# Nanobody design against UPF0235 protein HS1_000562

The target is UPF0235 protein HS1_000562 from Thermodesulfobacteriota.

Target sequence: MPLQEAKKGVVIKVKVQPKAQQDEILGIKGGRLRLRVKAPPQNGKANQACISLLAKIMGITKKEIKLISGAKAREKMFFIQNMKLDDLKEKLGIP

Starting nanobody, numbered sequentially along the chain: QVQLQESGGGLVQAGGSLRLSCAASGNEALLNVMGWYRQAPGKEREFVAAITVVRITKYADSVKGRFTISRDNAKNTVYLQMNSLKPEDTAVYYCASKKDSYWGQGTQVTVSS

The two are predicted to dock like this:
Amino acid sequence: MPLQEAKKGVVIKVKVQPKAQQDEILGIKGGRLRLRVKAPPQNGKANQACISLLAKIMGITKKEIKLISGAKAREKMFFIQNMKLDDLKEKLGIP
Amino acid sequence: QVQLQESGGGLVQAGGSLRLSCAASGNEALLNVMGWYRQAPGKEREFVAAITVVRITKYADSVKGRFTISRDNAKNTVYLQMNSLKPEDTAVYYCASKKDSYWGQGTQVTVSS
């Protein structure tokens, strides 16, 4: 389960593949939301691409999404501000 | 706003296969759950299959094991692979998003014996 309820928001655990052909949500594997992004891993570009992709799919602003771990790793955690767990499950299509 | 365009319907003999496609455009936040419904003449529209943006699937009992739903999130396109088709599968097939808030125009599938 990639989603974890937290105070005043939800934590999303992801694993990202940088330098891909497309920005895309792939699904859930190993308790993480799998993403791929065109952006390279350097200089935070992949991190920004992940934030943009998540914001687009959830219909929220990028300012509501904060990277909280894994800035230089493929396994990352993002915090979604002012979000309820059940609402985020619905936005991502998780039962 | 979302626009949905089905394709891939046609005439096929019983036991045959067809692959339906549904190309979606518009607000991607409304595409997190996509699905297929069908309506035969004189019958109510019925659920066939659904898939979430994280590729979790659900099927009607009548199609389990024969139909497979899939999606390409980069193209915002959903597919329905229909195998082992029966005359009872004859219907207009509709793509839908956000449960059943948005609908395509439908594509005819006809299965002859």
């Amino acid at each position: 389960m990639p989603l974890q309820e937290a105070k005043k928001g939800v934590v999303i655990k992801v694993k990202v593949q940088p330098k891909a052909q497309q920005d895309e949500i792939l699904g859930i594997k190993g308790g993480r939301l799998r993403l791929r992004v065109k952006a390279p891993p350097q200089n935070g570009k992949a991190n920004q691409a992940c934030i943009s992709l998540l914001a687009k799919i959830m219909g929220i602003t990028k300012k509501e999404i904060k990277l909280i771990s894994g800035a230089k790793a493929r396994e990352k955690m993002f915090f979604i501000q002012n979000m309820k767990l059940d609402d985020l499950k619905e936005k991502l299509g998780i039962p | 706003q979302v626009q949905l365009q089905e394709s891939g319907g046609g005439l096929v003999q019983a036991g045959g296969s067809l692959r339906l496609s549904c190309a979606a455009s518009g607000n991607e936040a409304l595409l997190n759950v996509m699905g297929w419904y069908r309506q035969a003449p004189g019958k109510e529209r019925e659920f066939v299959a659904a898939i979430t943006v994280v590729r979790i699937t659900k099927y009607a009992d009548s199609v389990k094991g024969r139909f497979t739903i899939s999606r390409d999130n980069a193209k915002n396109t959903v597919y329905l692979q229909m195998n082992s088709l029966k005359p009872e599968d004859t219907a207009v097939y509709y793509c839908a998003s956000k449960k059943d808030s948005y609908w395509g125009q439908g594509t005819q599938v006809t299965v002859s014996s």

Nothing here is measured; all structures and outcomes are computed predictions.

Design 1. V33M+V53T+I56V alters the binder's CDR1 and CDR2 loops, where V33 grazes target G93, V53 rests against target I57 and L92, and I56 meets target P95. By the model's reckoning, the variant binds more weakly than the starting design, which remains the incumbent. T53 shifts to target I25, V56 keeps its partner, and M33 makes no lasting contact. Binder N32 loses its hydrogen bond to the target K91 backbone. That loss, or polar threonine among hydrophobic side chains, may be the cost.

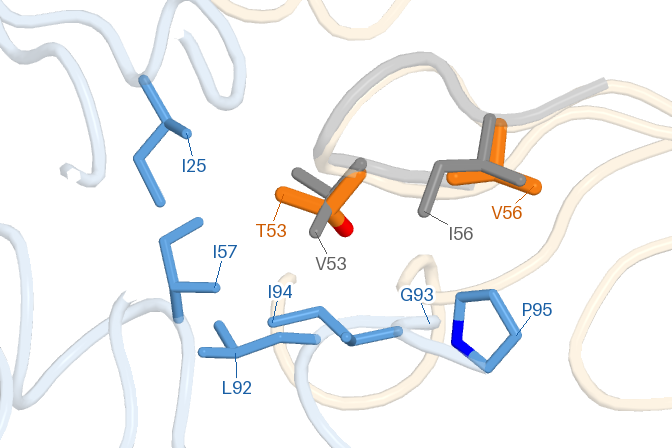
V53T+I56V near target I25, I57, L92 and P95, with old side chains gray, new ones orange and target residues blue. Throughout, dashed lines are the polar contacts of just the one model drawn; the text goes by what most predictions agree on, which may be fewer bonds.

Design 2. A29F+V54I+I56Y enlarges three binder residues: A29 in CDR1, which skims target K56 through G59, V54 in CDR2, against target I28, and I56, against target P95. Benchmarked against the incumbent, the variant ranks far lower for predicted binding. The model cannot place it reliably, so crowding is only a possible explanation.

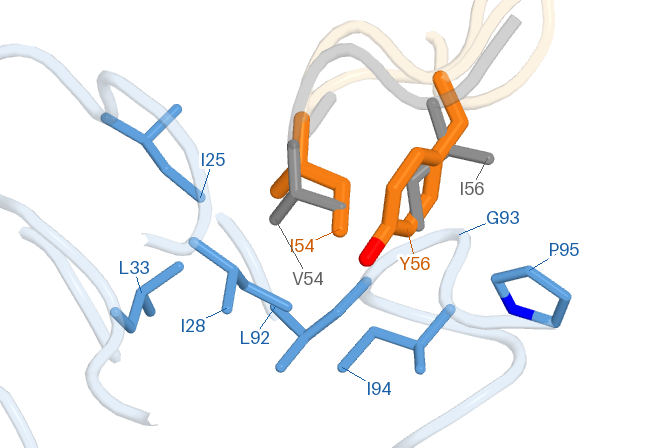
V54I+I56Y near target I28, I94 and P95.

Design 3. A29Q+T52K replaces the binder's lightly engaged A29 and its CDR2 residue T52, which hydrogen-bonds to the backbone of target G93. Introducing the pair sharply lowers predicted affinity. No dependable binding geometry emerges; lysine may be too long for a site so close to the target backbone.

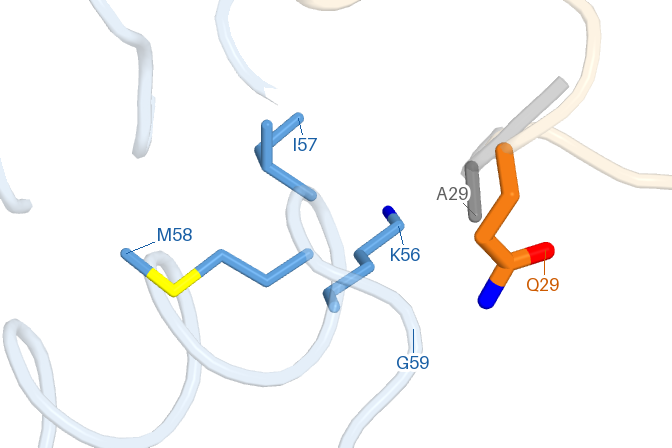
A29Q beside target K56 through G59.

Design 4. V54D+R55K+I56R changes consecutive CDR2 residues. V54 and I56 touch target I28 and P95, while R55 forms a salt bridge with target E24 and hydrogen bonds to the backbone of target I25 and L26. The model rates the variant a much weaker binder than the incumbent. Its placement is uncertain, plausibly because charges now occupy two hydrophobic contact sites.

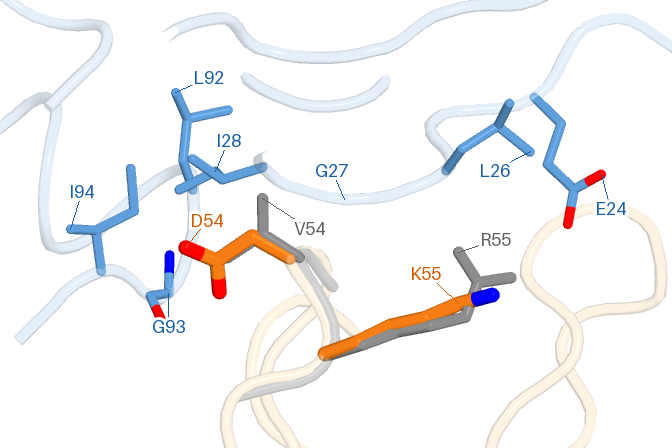
V54D+R55K overlaid on the earlier pose, near target E24, L26 and I28.

Design 5. A29W+T52S enlarges binder A29, at the edge of target K56 through G59, and removes a methyl group from T52, bonded to target G93. The variant ranks higher for predicted binding and becomes the incumbent. W29 lies against target G59, and S52 hydrogen-bonds to the target L92 backbone while still touching G93. Binder V53 trades target I57 for I25, and binder E28 loses its salt bridge to target K56. Glycine leaves backbone exposed for a broad ring to cover, which may explain the gain, although serine could contribute too.

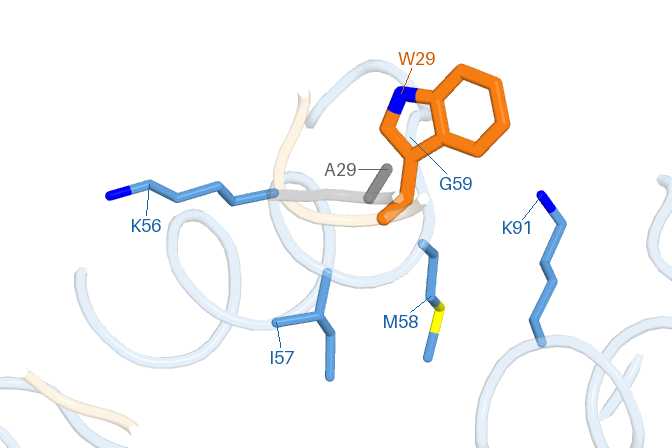
A29W near target K56 through G59 and K91.

Design 6. E28D+S52Q shortens CDR1 residue E28, which touches target K56, and lengthens S52, bonded to target L92. These substitutions greatly reduce expected affinity. The model finds no convincing complex. As in design 3, a long side chain at position 52 may not fit.

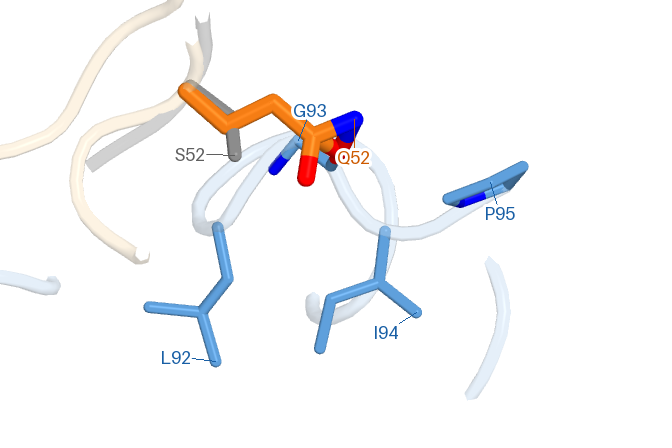
S52Q beside target L92 through P95.

Design 7. V53L+V54N+I56R alters the hydrophobic face of CDR2. In the incumbent, V53 touches target I25 and L92, V54 touches target I28, L33 and I94, and I56 touches target I94 and P95. By the model's reckoning, this is a far weaker binder. Its contacts cannot be assigned, but asparagine and arginine probably suit this nonpolar surface poorly.

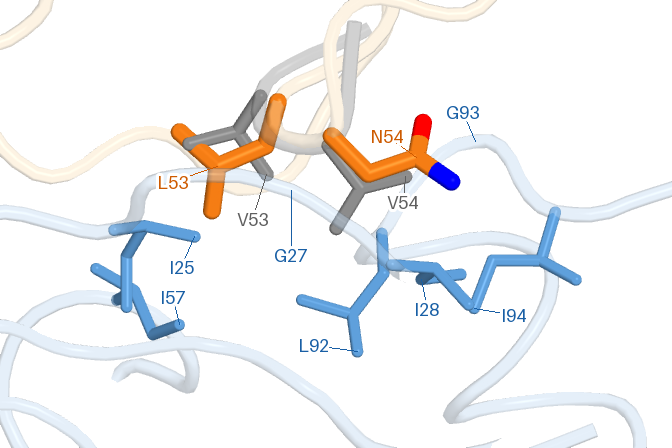
V53L+V54N overlaid on the earlier pose, near target I25, I28 and L92.

Design 8. E28N+S52E+K99Y changes the binder's partners for target K56 and L92, along with K99 in CDR3, which has no stable contact. Against the incumbent, predicted binding ranks far lower. The binder has no reliable placement, perhaps because glutamate at 52 brings both bulk and negative charge close to backbone carbonyls.

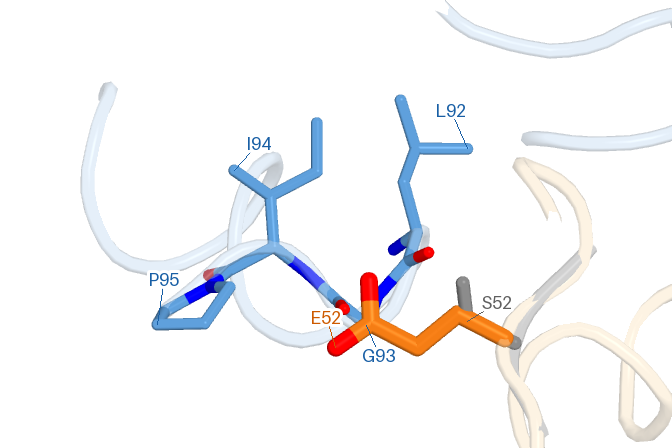
S52E overlaid on the earlier pose, beside target L92 through P95.

Design 9. E28Q+V53I+S101R replaces binder E28, against target K56, V53, against target I25 and L92, and the unengaged CDR3 residue S101. Introducing them raises predicted affinity, and all three carry forward. Q28 reaches target I57 as well as K56, I53 keeps valine's partners, and R101 stays unengaged. Binder V54 gains target G27, and framework A74 gains a backbone hydrogen bond to target E24, which loses its salt bridge with binder R55 and its packing with binder N73. Fuller packing at 28 and 53 may outweigh those losses.

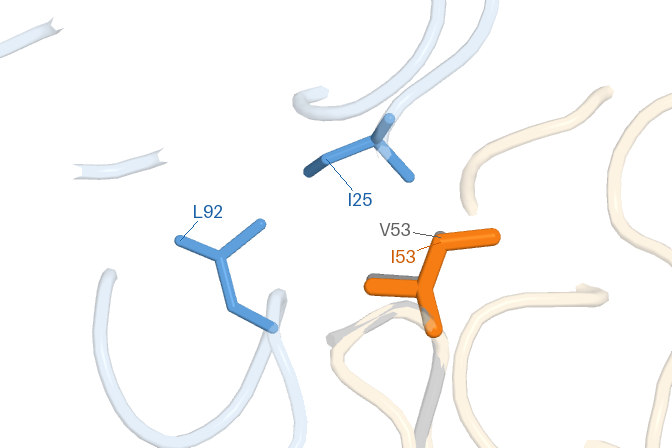
V53I with target I25 and L92.

Design 10. S52D+R55M+I56T changes CDR2, where S52 touches target G93, R55 hydrogen-bonds to the target L26 backbone, and I56 covers target I94 and P95. The model judges the variant a much weaker binder than the incumbent. No trustworthy pose results. Charge at 52 and reduced hydrophobic surface at 56 are both plausible causes.

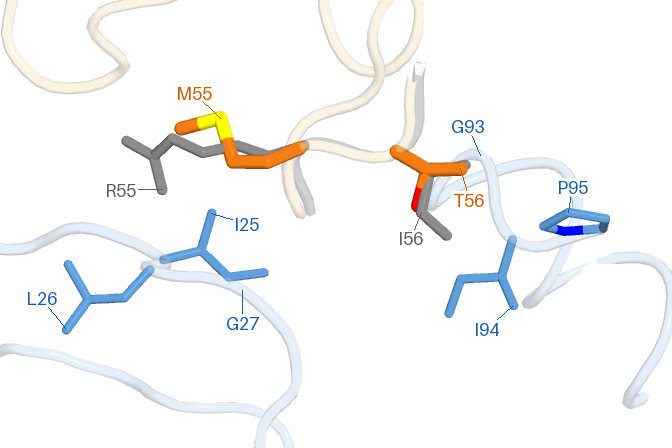
R55M+I56T overlaid on the earlier pose, near target L26, I94 and P95.

Design 11. Q28E+W29A+R55G reverts binder Q28, against target K56 and I57, and W29, against target G59, and removes the side chain bonded to target L26. The variant ranks far below the incumbent for predicted binding. E28 regains its salt bridge to target K56, but A29 only brushes the surface, G55 holds no contact, and binder V54 loses target G27. The salt bridge apparently cannot compensate for removing two large side chains.

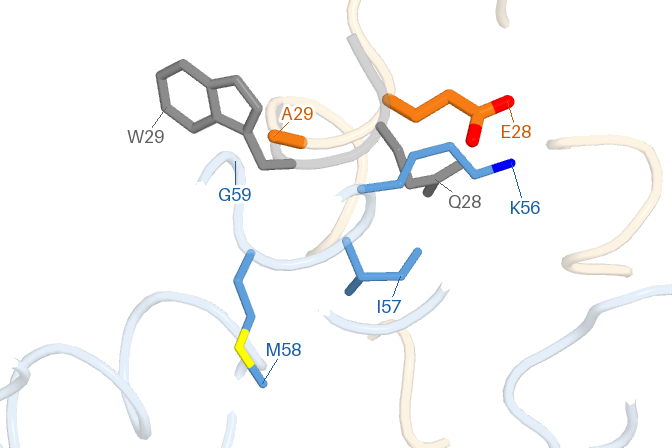
Q28E+W29A beside target K56 through G59.

Design 12. L31I+R55Y+K98G replaces binder R55, bonded to the target L26 backbone, and two residues without stable contacts, L31 in CDR1 and K98 in CDR3. The substitutions raise computed affinity, making this the incumbent. Y55 rests against target L26, while I31 and G98 stay out of contact. Binder K99 now meets target E90, and binder N73 again leans on target E24. An aromatic ring suits a leucine surface, and glycine may free neighboring K99 to reach the target, but neither effect is isolated.

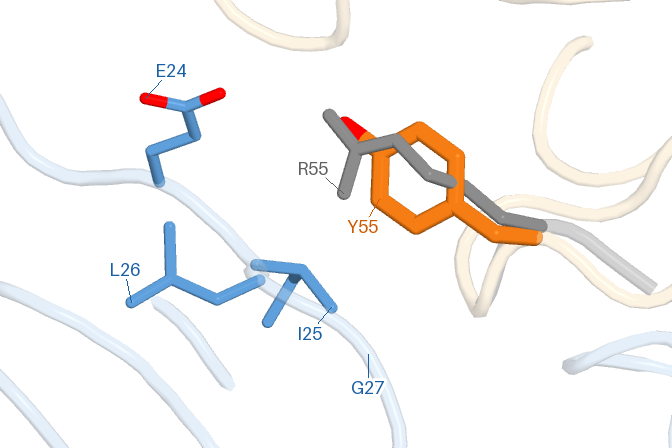
R55Y beside target E24 through G27.

Design 13. Q28E+W29A+Y55L changes the CDR1 pair covering target K56, I57 and G59, plus the tyrosine on target L26. By the model's reckoning, the variant binds far more weakly than the incumbent. L55 contacts target L26 and G27, and E28 pairs with target K56, but A29 hardly reaches the surface and binder I53 loses target I57. Since leucine stays engaged, the CDR1 reversions shared with design 11 are the likelier cause.

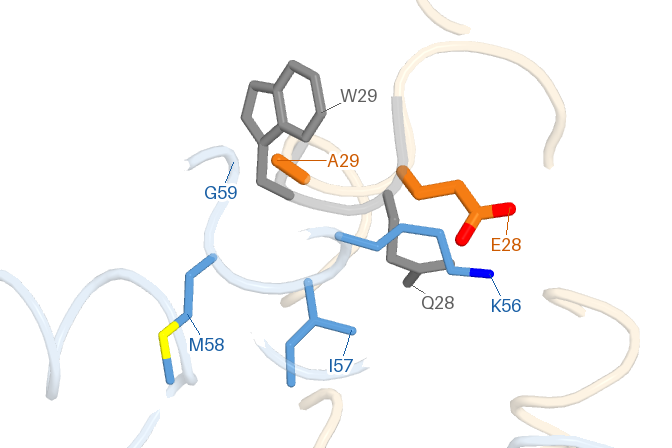
Q28E+W29A near target K56, I57 and G59.

Design 14. N32D+I56V alters CDR1 residue N32, which hydrogen-bonds to the backbone of target I57 and K91, and trims binder I56, against target I94 and P95. Benchmarked against the incumbent, predicted binding is far lower. The model cannot settle on a complex. Design 1 retains a pose with I56V, so suspicion falls on aspartate, which lacks asparagine's ability to donate hydrogen bonds to backbone carbonyls.

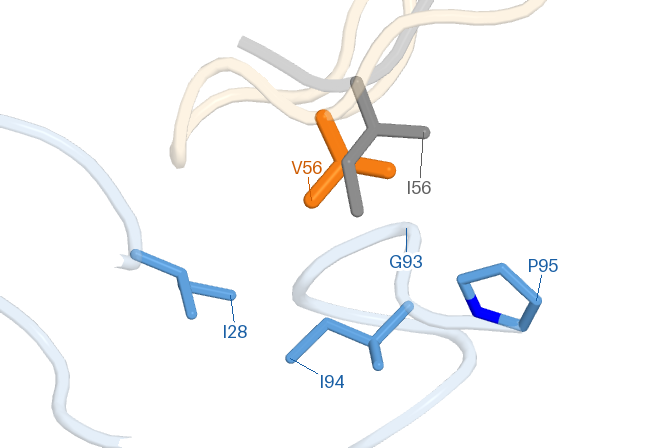
I56V near target I28, I94 and P95.

Design 15. Q28R+W29A+I53V replaces the CDR1 pair on target K56, I57 and G59, and shortens binder I53, which spans target I25, I57 and L92. Introducing them lowers modelled affinity steeply. R28 finds no lasting partner, A29 only grazes target K56, and V53 keeps just target L92. Binder N32 loses its bond to target I57, although binder L30 and V54 gain hydrophobic contacts. Reduced packing at 29 and 53 probably matters, and arginine may also be repelled by target K56.

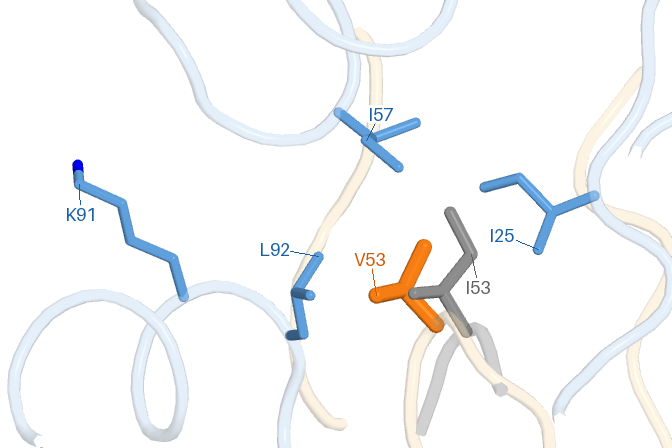
I53V near target I25, I57 and L92.

Design 16. W29F+V33L+I53V changes binder W29, on target G59, V33, skimming target E90 through G93, and I53, among target I25, I57 and L92. The model rates this a much weaker binder than the incumbent. F29 moves to target K91, L33 is unengaged, and V53 makes only glancing contact. Binder Q28 loses target I57, and binder N32 loses its bond to target K91. Even conservative substitutions seem able to disturb the joint fit of these loops.

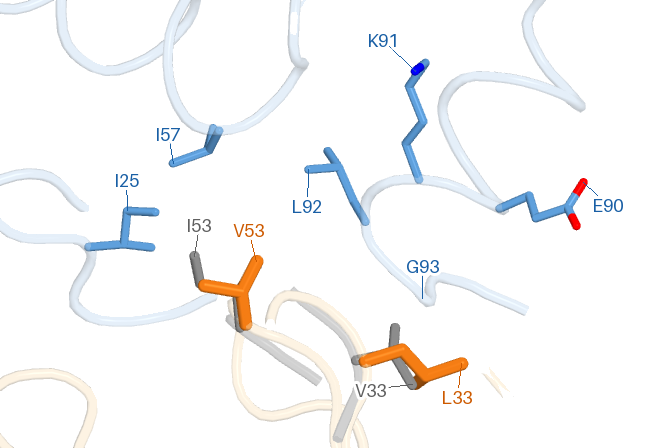
V33L+I53V near target I25, I57 and E90 through G93.

Design 17. Q28I+W29A+Y55R replaces the binder residues covering target K56, I57, G59 and L26. The variant ranks below the incumbent for predicted binding. Binder I28 touches only target K56, and A29 makes faint contact. R55 recovers its salt bridge to target E24 and its hydrogen bonds to the target I25 and L26 backbone. These may help explain why the drop is smaller than in the preceding W29A designs.

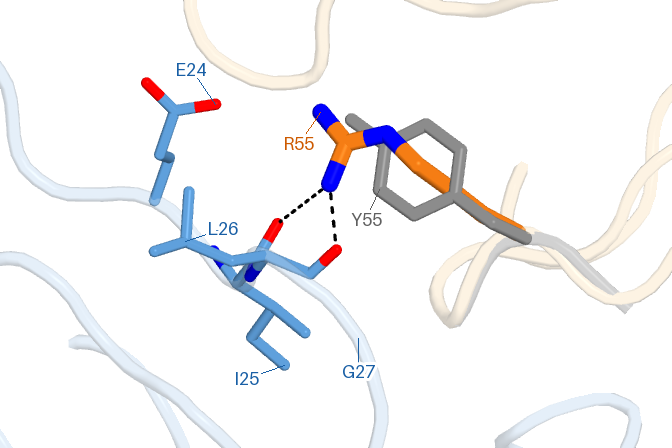
Y55R beside target E24 through G27.

Design 18. Q28M+V33Q+S52A changes binder Q28, against target K56 and I57, V33, skimming target E90 through G93, and S52, bonded to the target L92 backbone. Introducing them lowers predicted affinity. M28 keeps both partners, and Q33 hydrogen-bonds to the target E90 backbone and touches G93. A52 also touches target G93 but lacks serine's bond, and binder I53 loses target I57. Those losses may outweigh the new bond.

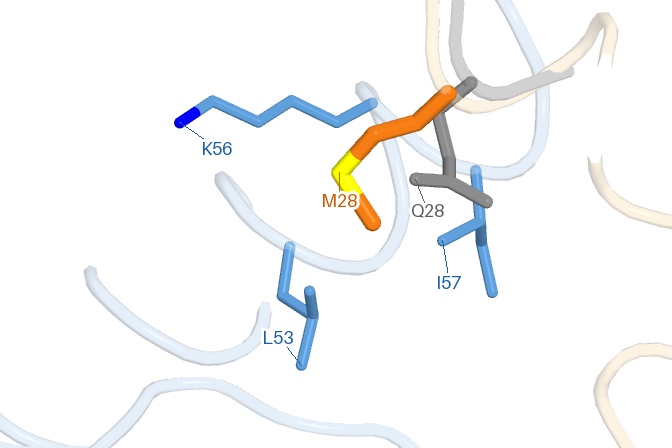
Q28M near target L53, K56 and I57.

The best design overall is design 12, which carries E28Q+A29W+L31I+T52S+V53I+R55Y+K98G+S101R. It ranks far above the start for predicted binding, and its interface is modelled with confidence.

Final sequence: QVQLQESGGGLVQAGGSLRLSCAASGNQWLINVMGWYRQAPGKEREFVAAISIVYITKYADSVKGRFTISRDNAKNTVYLQMNSLKPEDTAVYYCASGKDRYWGQGTQVTVSS

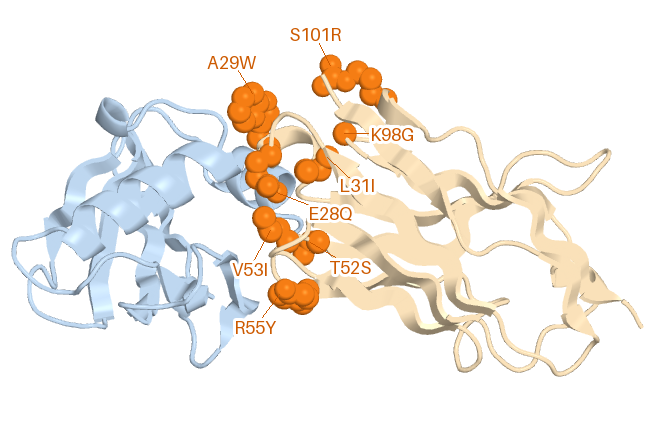
The final complex, with the target pale blue, the binder pale orange and side chains that differ from the start as orange spheres.

The predictions favor a binder that covers the target's hydrophobic surface and hydrogen-bonds to its exposed backbone, mainly through CDR1 and CDR2. Because every design combines substitutions, the preferences at single positions are inferences.

In CDR1, they favor neutral glutamine at 28 against target K56 and I57, tryptophan at 29 over target G59, and asparagine at 32 for the backbone of target I57 and K91. In CDR2, they favor a small hydroxyl side chain at 52 beside target L92 and G93, followed by branched hydrophobic residues: I53 among target I25, I57 and L92, V54 on target I28, and I56 on target I94 and P95. Position 55 accommodates tyrosine against target L26, as in the best design, or arginine bonded to that strand. Binder N73 adds a hydrogen bond to the target I25 backbone, and binder K99 a salt bridge to target E90.

The predictions disfavor long or charged side chains at binder position 52, polar or charged ones at 53, 54 and 56, aspartate at 32, and smaller residues in place of W29 or I53.